# Redesigning a minibinder for an ArsR family regulator

The target is an ArsR family transcriptional regulatory protein from Gloeobacterales.

Target sequence: MDVQSDYEQRARAFMALSDPTRLQIVELLGSGGESSTSEVAERLGISLPLACHHTKLLVDVGLINKRKEGQTKYVSLNQGLLNALLASLSGRAAR

Starting binder: DDLKKVQKLFDALMLTVDEPGNEEKAFELLEEIYEIIKDNKELLKAFKSGDYSIEDYLEEADDKDPERFEKVAEVFEKYKKQ

All structures and outcomes here are predictions from a structural model, and none was measured.

## Step 1

My guess from the model is that changing the binder's Asp39 to Gly and Glu70 to Leu strengthened binding. Position 39, in helix 2, had no lasting target contact either way. Leu70, in helix 5, lay against the target's His53 as Glu had, perhaps offering the ring a better nonpolar surface. This design became the template for further changes.

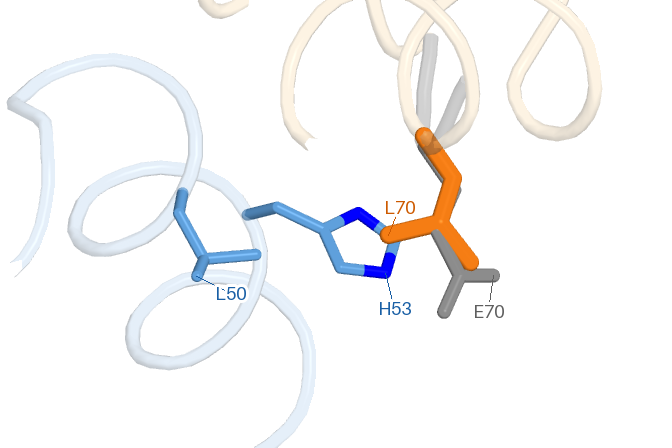
Glu70 to Leu near the target's Leu50 and His53, with the old side chain gray, the new one orange and target residues blue. Only one of the repeated predictions is pictured each time, with dashes for its possible hydrogen bonds; the text follows the consensus of the predictions, so the two can differ.

## Step 2

According to the model, Glu59 to Gly, Asp62 to Asn and Ala73 to Leu greatly decreased binding. No reliable complex emerged. Gly removed helix 4's Glu59 salt bridges to the target's Lys66 and Lys73, and Leu may have crowded the spot where Ala73 met the target's Pro49 and Leu50.

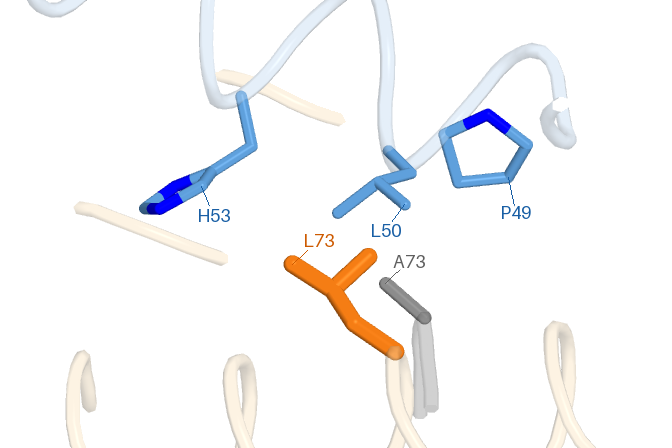
Ala73 to Leu near the target's Pro49, Leu50 and His53.

## Step 3

Binding after Phe69 to Glu, Leu70 to Ile and Glu77 to Lys was predicted to be much weaker. The binder's placement became uncertain. Possible causes in helix 5 included losing Phe69's ring against the target's Pro49 and His53, and losing the carboxylate that hydrogen-bonded to the target's Ser47.

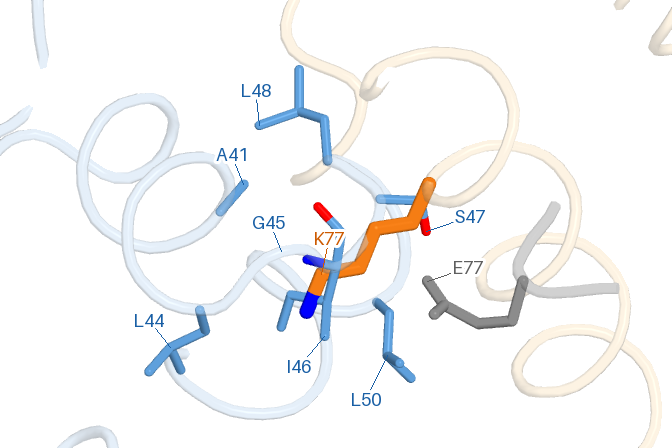
Glu77 to Lys, overlaid on the template's pose, near the target's Ile46, Ser47 and Leu50.

## Step 4

The computed effect of Phe47 to Tyr, Glu77 to Asp and Lys80 to Glu was improved target engagement. Tyr47, in helix 3, still met the target's Leu48, while the backbone hydrogen bond to the target's Ser38 passed to binder Ser49. Asp77 held only the backbone bond to the target's Ser47, and Glu80 touched that serine but left Ile46. Binder Ala73 gained a backbone bond to the same serine, suggesting that helix 5 sat more snugly. This became the template.

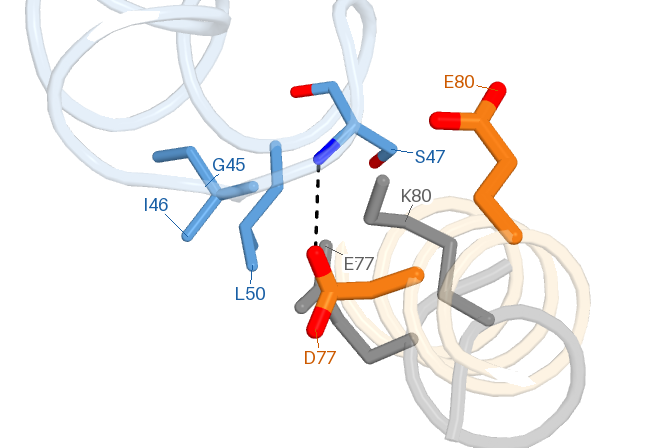
Glu77 to Asp and Lys80 to Glu near the target's Ile46, Ser47 and Leu50.

## Step 5

I would predict that Lys48 to Ser, Leu58 to Tyr and Phe76 to Tyr weakened binding. Lys48 had only grazed the target, and both tyrosines retained their predecessors' contacts. However, binder Tyr47, Ser49 and Glu55 lost interactions with the target's Leu48, Ser38 and Lys66, respectively, perhaps because the larger side chains displaced their neighbors.

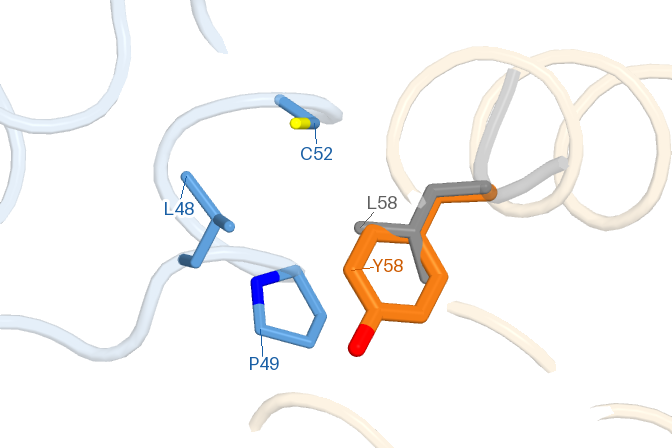
Leu58 to Tyr near the target's Leu48, Pro49 and Cys52.

## Step 6

The model indicated that Lys41 to Pro, Leu70 to Glu and Asp77 to Glu decreased binding. Position 41 lay off the interface, and the other changes restored starting residues. Glu77 regained its bond to the target's Ser47 side chain, but binder Ala73 lost its backbone bond there. Glu70 again put a charge where Leu had met the target's His53.

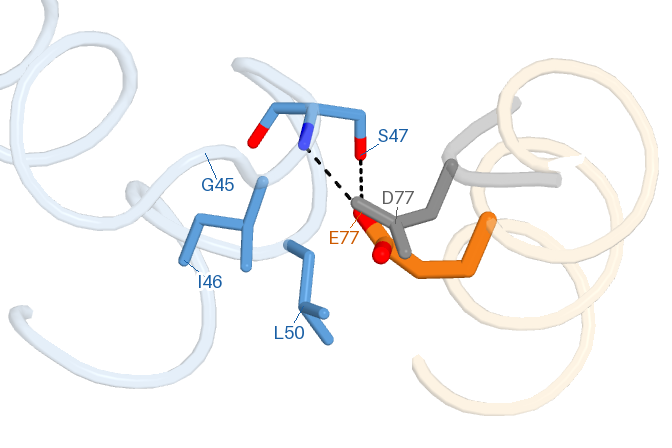
Asp77 to Glu near the target's Ile46, Ser47 and Leu50.

## Step 7

Binding after Tyr52 to Asp and Leu70 to Thr was expected to be weaker. Asp52, in helix 4, formed salt bridges with the target's Lys68 and Lys73, and Thr70 replaced packing on the target's His53 with a hydrogen bond. These polar contacts may not have repaid the cost of shedding water and nonpolar surface.

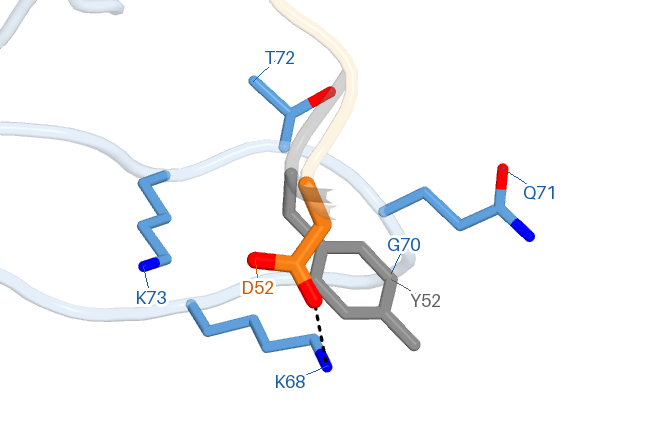
Tyr52 to Asp near the target's Lys68, Gln71 and Lys73.

## Step 8

The predicted effect of Gly50 to Leu, Asp77 to His and Glu80 to Gln was sharply reduced engagement. The model could not place the binder reliably. The loop holding Gly50, close to the target's Ser38, Leu48 and Gln71, may have lacked room for Leu, and His may have been unable to reproduce Asp77's bond to the target's Ser47 backbone.

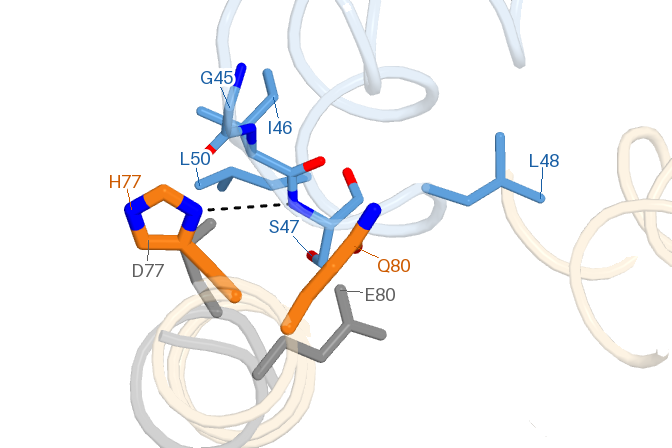
Asp77 to His and Glu80 to Gln near the target's Ile46, Ser47 and Leu50.

## Step 9

My reading of the prediction is that Tyr47 to Phe, Tyr52 to Asp and Asp56 to Trp weakened binding. Phe47 only brushed the target's Leu48. Asp52 again paired with target lysines, but Trp56, in helix 4, gave up the salt bridge to the target's Lys73, and binder Glu55 lost its bridge to Lys66. The new charge pairs apparently could not compensate.

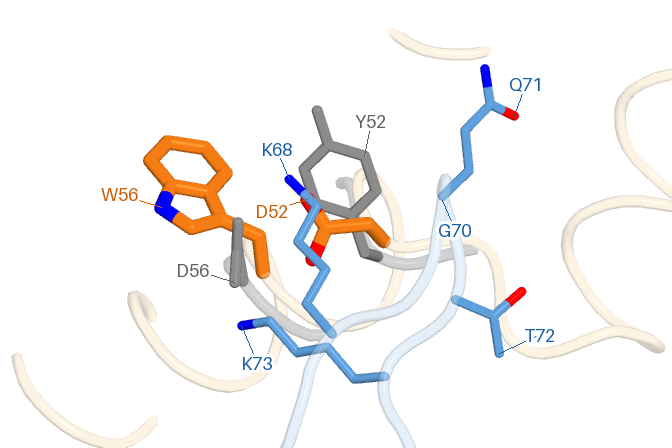
Tyr52 to Asp and Asp56 to Trp near the target's Lys68, Gln71 and Lys73.

## Step 10

According to the model, Glu55 to Pro, Asp63 to Lys and Phe69 to Tyr greatly decreased binding. Pro55, a likely disturbance to helix 4, lost the hydrogen bond to the target's Thr37 and the salt bridge to Lys66. Lys63 removed the bridge to the target's Lys56. New hydrogen bonds, including Tyr69's to the target's Pro49 backbone, seemed insufficient to offset these losses.

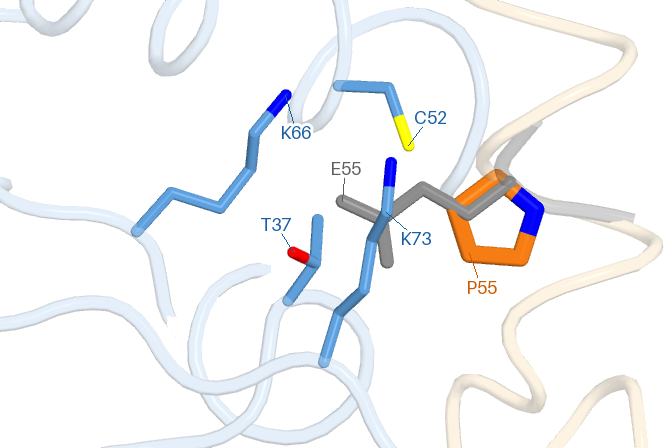
Glu55 to Pro near the target's Thr37, Cys52, Lys66 and Lys73.

## Step 11

Binding after Asp56 to Glu, Glu59 to Tyr and Phe76 to Arg was computed to be much weaker. With no dependable pose, the cause was unclear. Glu56 preserved its charge, but Tyr59 removed an acid facing the target's Lys66 and Lys73, and Arg76 put a charge where helix 5 had met the target's nonpolar Pro49.

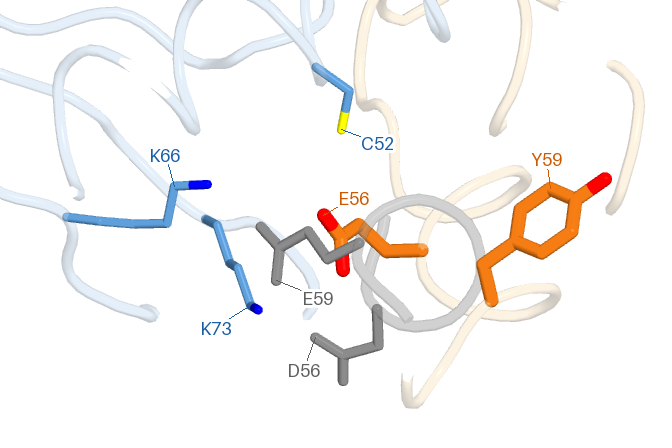
Glu59 to Tyr and Asp56 to Glu, overlaid on the template's pose, near the target's Lys66 and Lys73.

## Step 12

The modelled effect of Ser49 to Asn, Tyr52 to Ser and Asp62 to Phe was improved engagement. Asn49 and Ser52 preserved their predecessors' contacts, including backbone bonds to the target's Ser38 and Gln71. Phe62, in helix 4, traded a hydrogen bond to the target's His53 for packing across His53, Lys56 and Leu57, and binder Tyr47 reached the target's Pro49. The broader nonpolar contact plausibly helped, though no change was tested alone. This became the template.

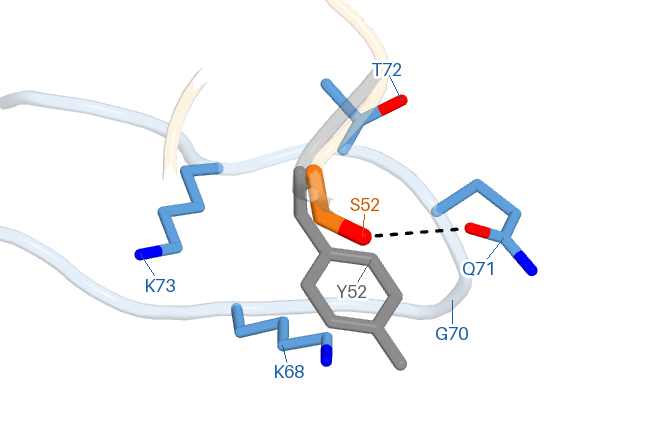
Tyr52 to Ser near the target's Lys68, Gln71 and Lys73.

## Step 13

My guess from the model is that Gly50 to Glu, Asp56 to Tyr and Leu58 to Tyr greatly weakened binding. Glu50 and Tyr56 made only glancing contacts, and position 56 lost its salt bridge to the target's Lys73. Tyr58 no longer met the target's Cys52, suggesting that the ring fitted this nonpolar patch less well than Leu.

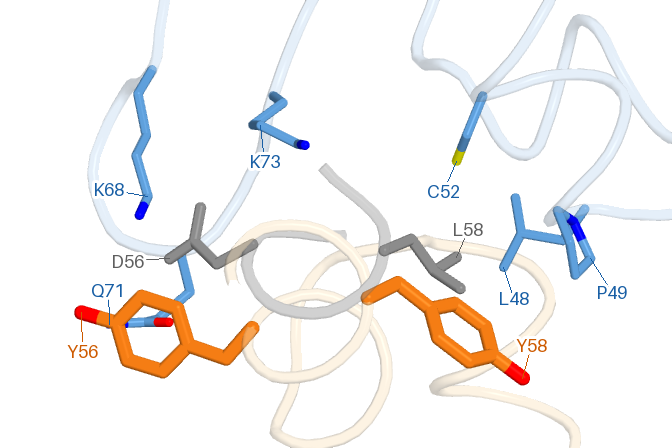
Leu58 to Tyr and Asp56 to Tyr near the target's Leu48, Pro49, Cys52 and Lys73.

## Step 14

In the model, Asp56 to Trp and Glu80 to Leu decreased binding substantially. Leu80 added contact with the target's Ile46, but Trp56 again found no lasting partner in place of the target's Lys73. Binder Tyr47 and Glu55 also lost packing on the target's Pro49 and Thr37. The missing salt bridge was a likely contributor.

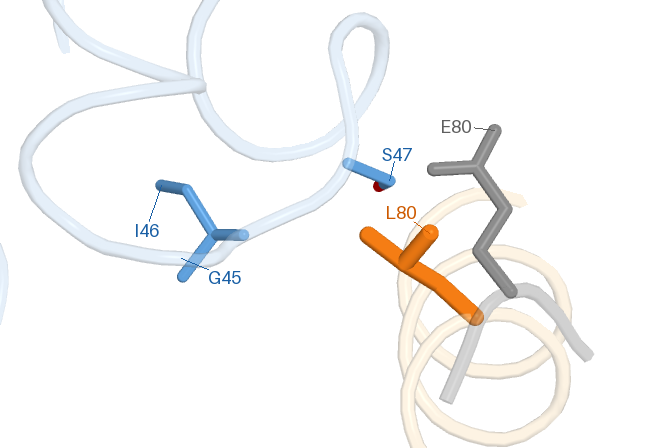
Glu80 to Leu near the target's Gly45, Ile46 and Ser47.

## Step 15

Binding after Tyr47 to Trp, Glu59 to Ile and Phe69 to Glu was predicted to be far weaker. Trp47 retained Tyr's contacts, but Ile59 could not pair with the target's lysines, and Glu69 left the target's Pro49 while hydrogen-bonding to His53. The binder shifted, perhaps because both anchors had loosened, and its Asn49 lost the bond to the target's Ser38.

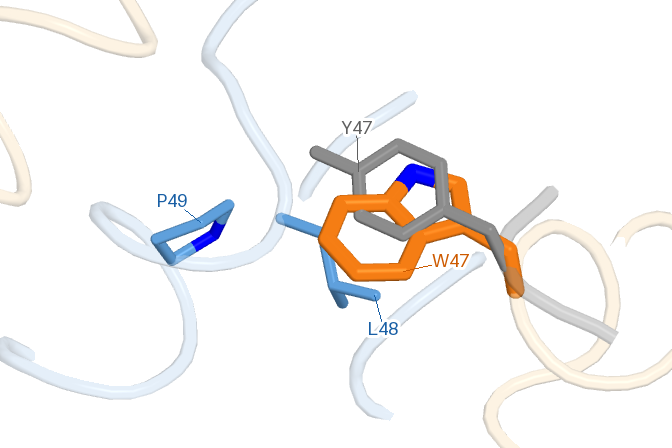
Tyr47 to Trp near the target's Leu48 and Pro49.

## Step 16

The expected effect of Phe76 to Val and Glu80 to Asn was reduced engagement. Val76 still met the target's Pro49, while Asn80 only skimmed Ser47. The smaller side chains may have reseated helix 5, since binder Ala73 lost its backbone bond to that serine.

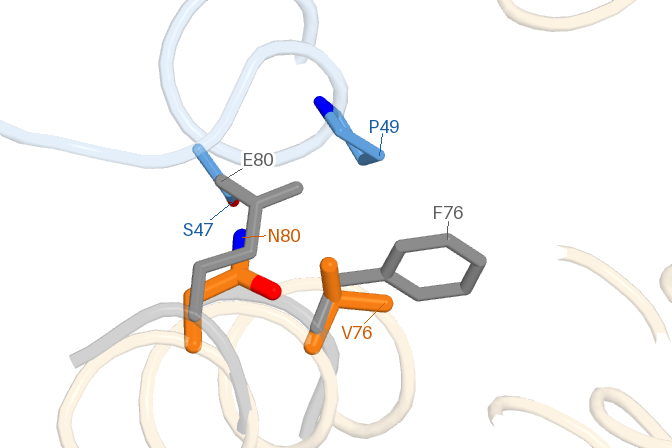
Phe76 to Val and Glu80 to Asn near the target's Ser47 and Pro49.

## Step 17

I would predict that Phe62 to Ala and Phe69 to Gln weakened binding. Ala62 reached the target's Lys56 but not His53 or Leu57, and Gln69 exchanged packing on the target's Pro49 and His53 for a hydrogen bond to the histidine. Removing both rings probably left this surface poorly covered.

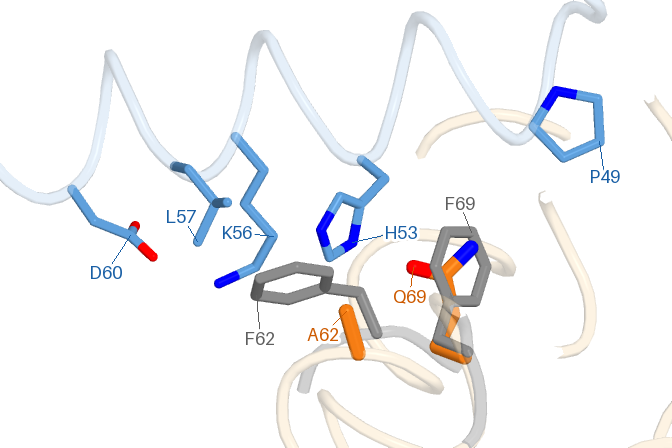
Phe62 to Ala and Phe69 to Gln near the target's Pro49, His53, Lys56 and Leu57.

## Step 18

According to the model, Glu55 to Asp, Phe62 to Leu and Asp77 to Ser decreased binding. Asp55 paired with the target's Lys66 and Lys73 but no longer reached Thr37 or Cys52. Leu62 touched the target's Cys52 and Lys56 but missed His53 and Leu57, and Ser77 lost the bond to the target's Ser47 backbone. Each replacement may have been too small.

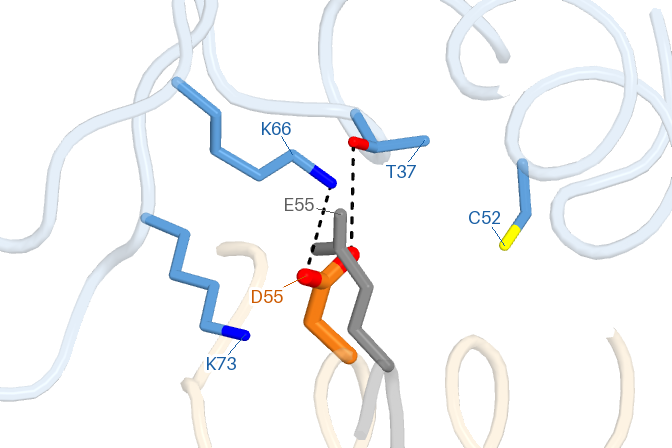
Glu55 to Asp near the target's Thr37, Cys52, Lys66 and Lys73.

## Step 19

Binding after Glu55 to Leu and Phe69 to Gln was computed to be much weaker. Leu55 rested against the target's Thr37, Leu48 and Lys73 but could not supply Glu's hydrogen bond or salt bridge, and Gln69 had no stable contact. Each site seemed to have received the chemistry that suited the other.

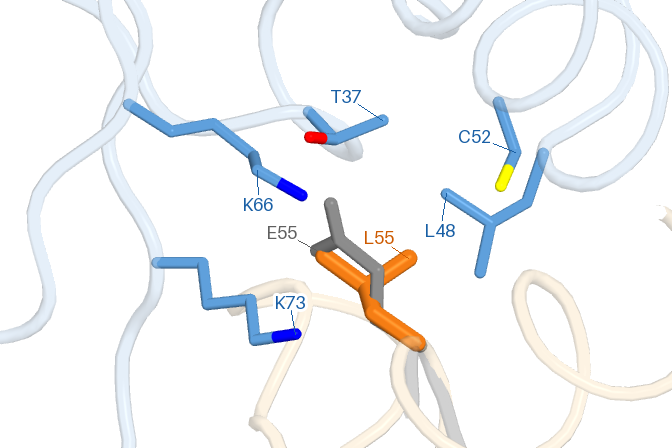
Glu55 to Leu near the target's Thr37, Leu48, Lys66 and Lys73.

## What this target wants from a binder

The best design came from step 12 and retained the changes of steps 1 and 4. It had a confidently modelled interface and was predicted to bind far better than the starting binder.

Final binder: DDLKKVQKLFDALMLTVDEPGNEEKAFELLEEIYEIIKGNKELLKAYKNGDSSIEDYLEEAFDKDPERFLKVAEVFDKYEKQ

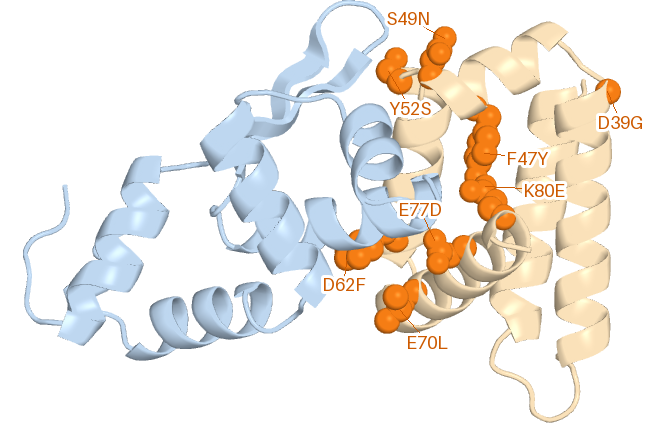
The final complex, with the target pale blue, the binder pale orange and side chains that differ from the start as orange spheres.

Because changes came in groups, each preference is an inference. The predictions favored nonpolar cover over the target's helical surface from Leu48 to Leu57, supplied by binder Tyr47, Leu58, Phe62, Phe69, Leu70, Ala73 and Phe76. They also favored acids along helix 4: Glu55, Asp56 and Glu59 facing the target's Lys66 and Lys73, and Asp63 facing its Lys56. Glu55 additionally reached the target's Thr37.

At the edges, the predictions favored backbone hydrogen bonds from binder Asn49, Ser52 and Ala73 to the target's Ser38, Gln71 and Ser47, respectively, with binder Asp77 and Glu80 also meeting that last serine.

They argued against removing the helix 4 acids, adding another at position 52, enlarging Gly50, Leu58 or Ala73, shrinking Phe62 or Phe76, and trading the packing of Phe69 or Leu70 for polar contacts.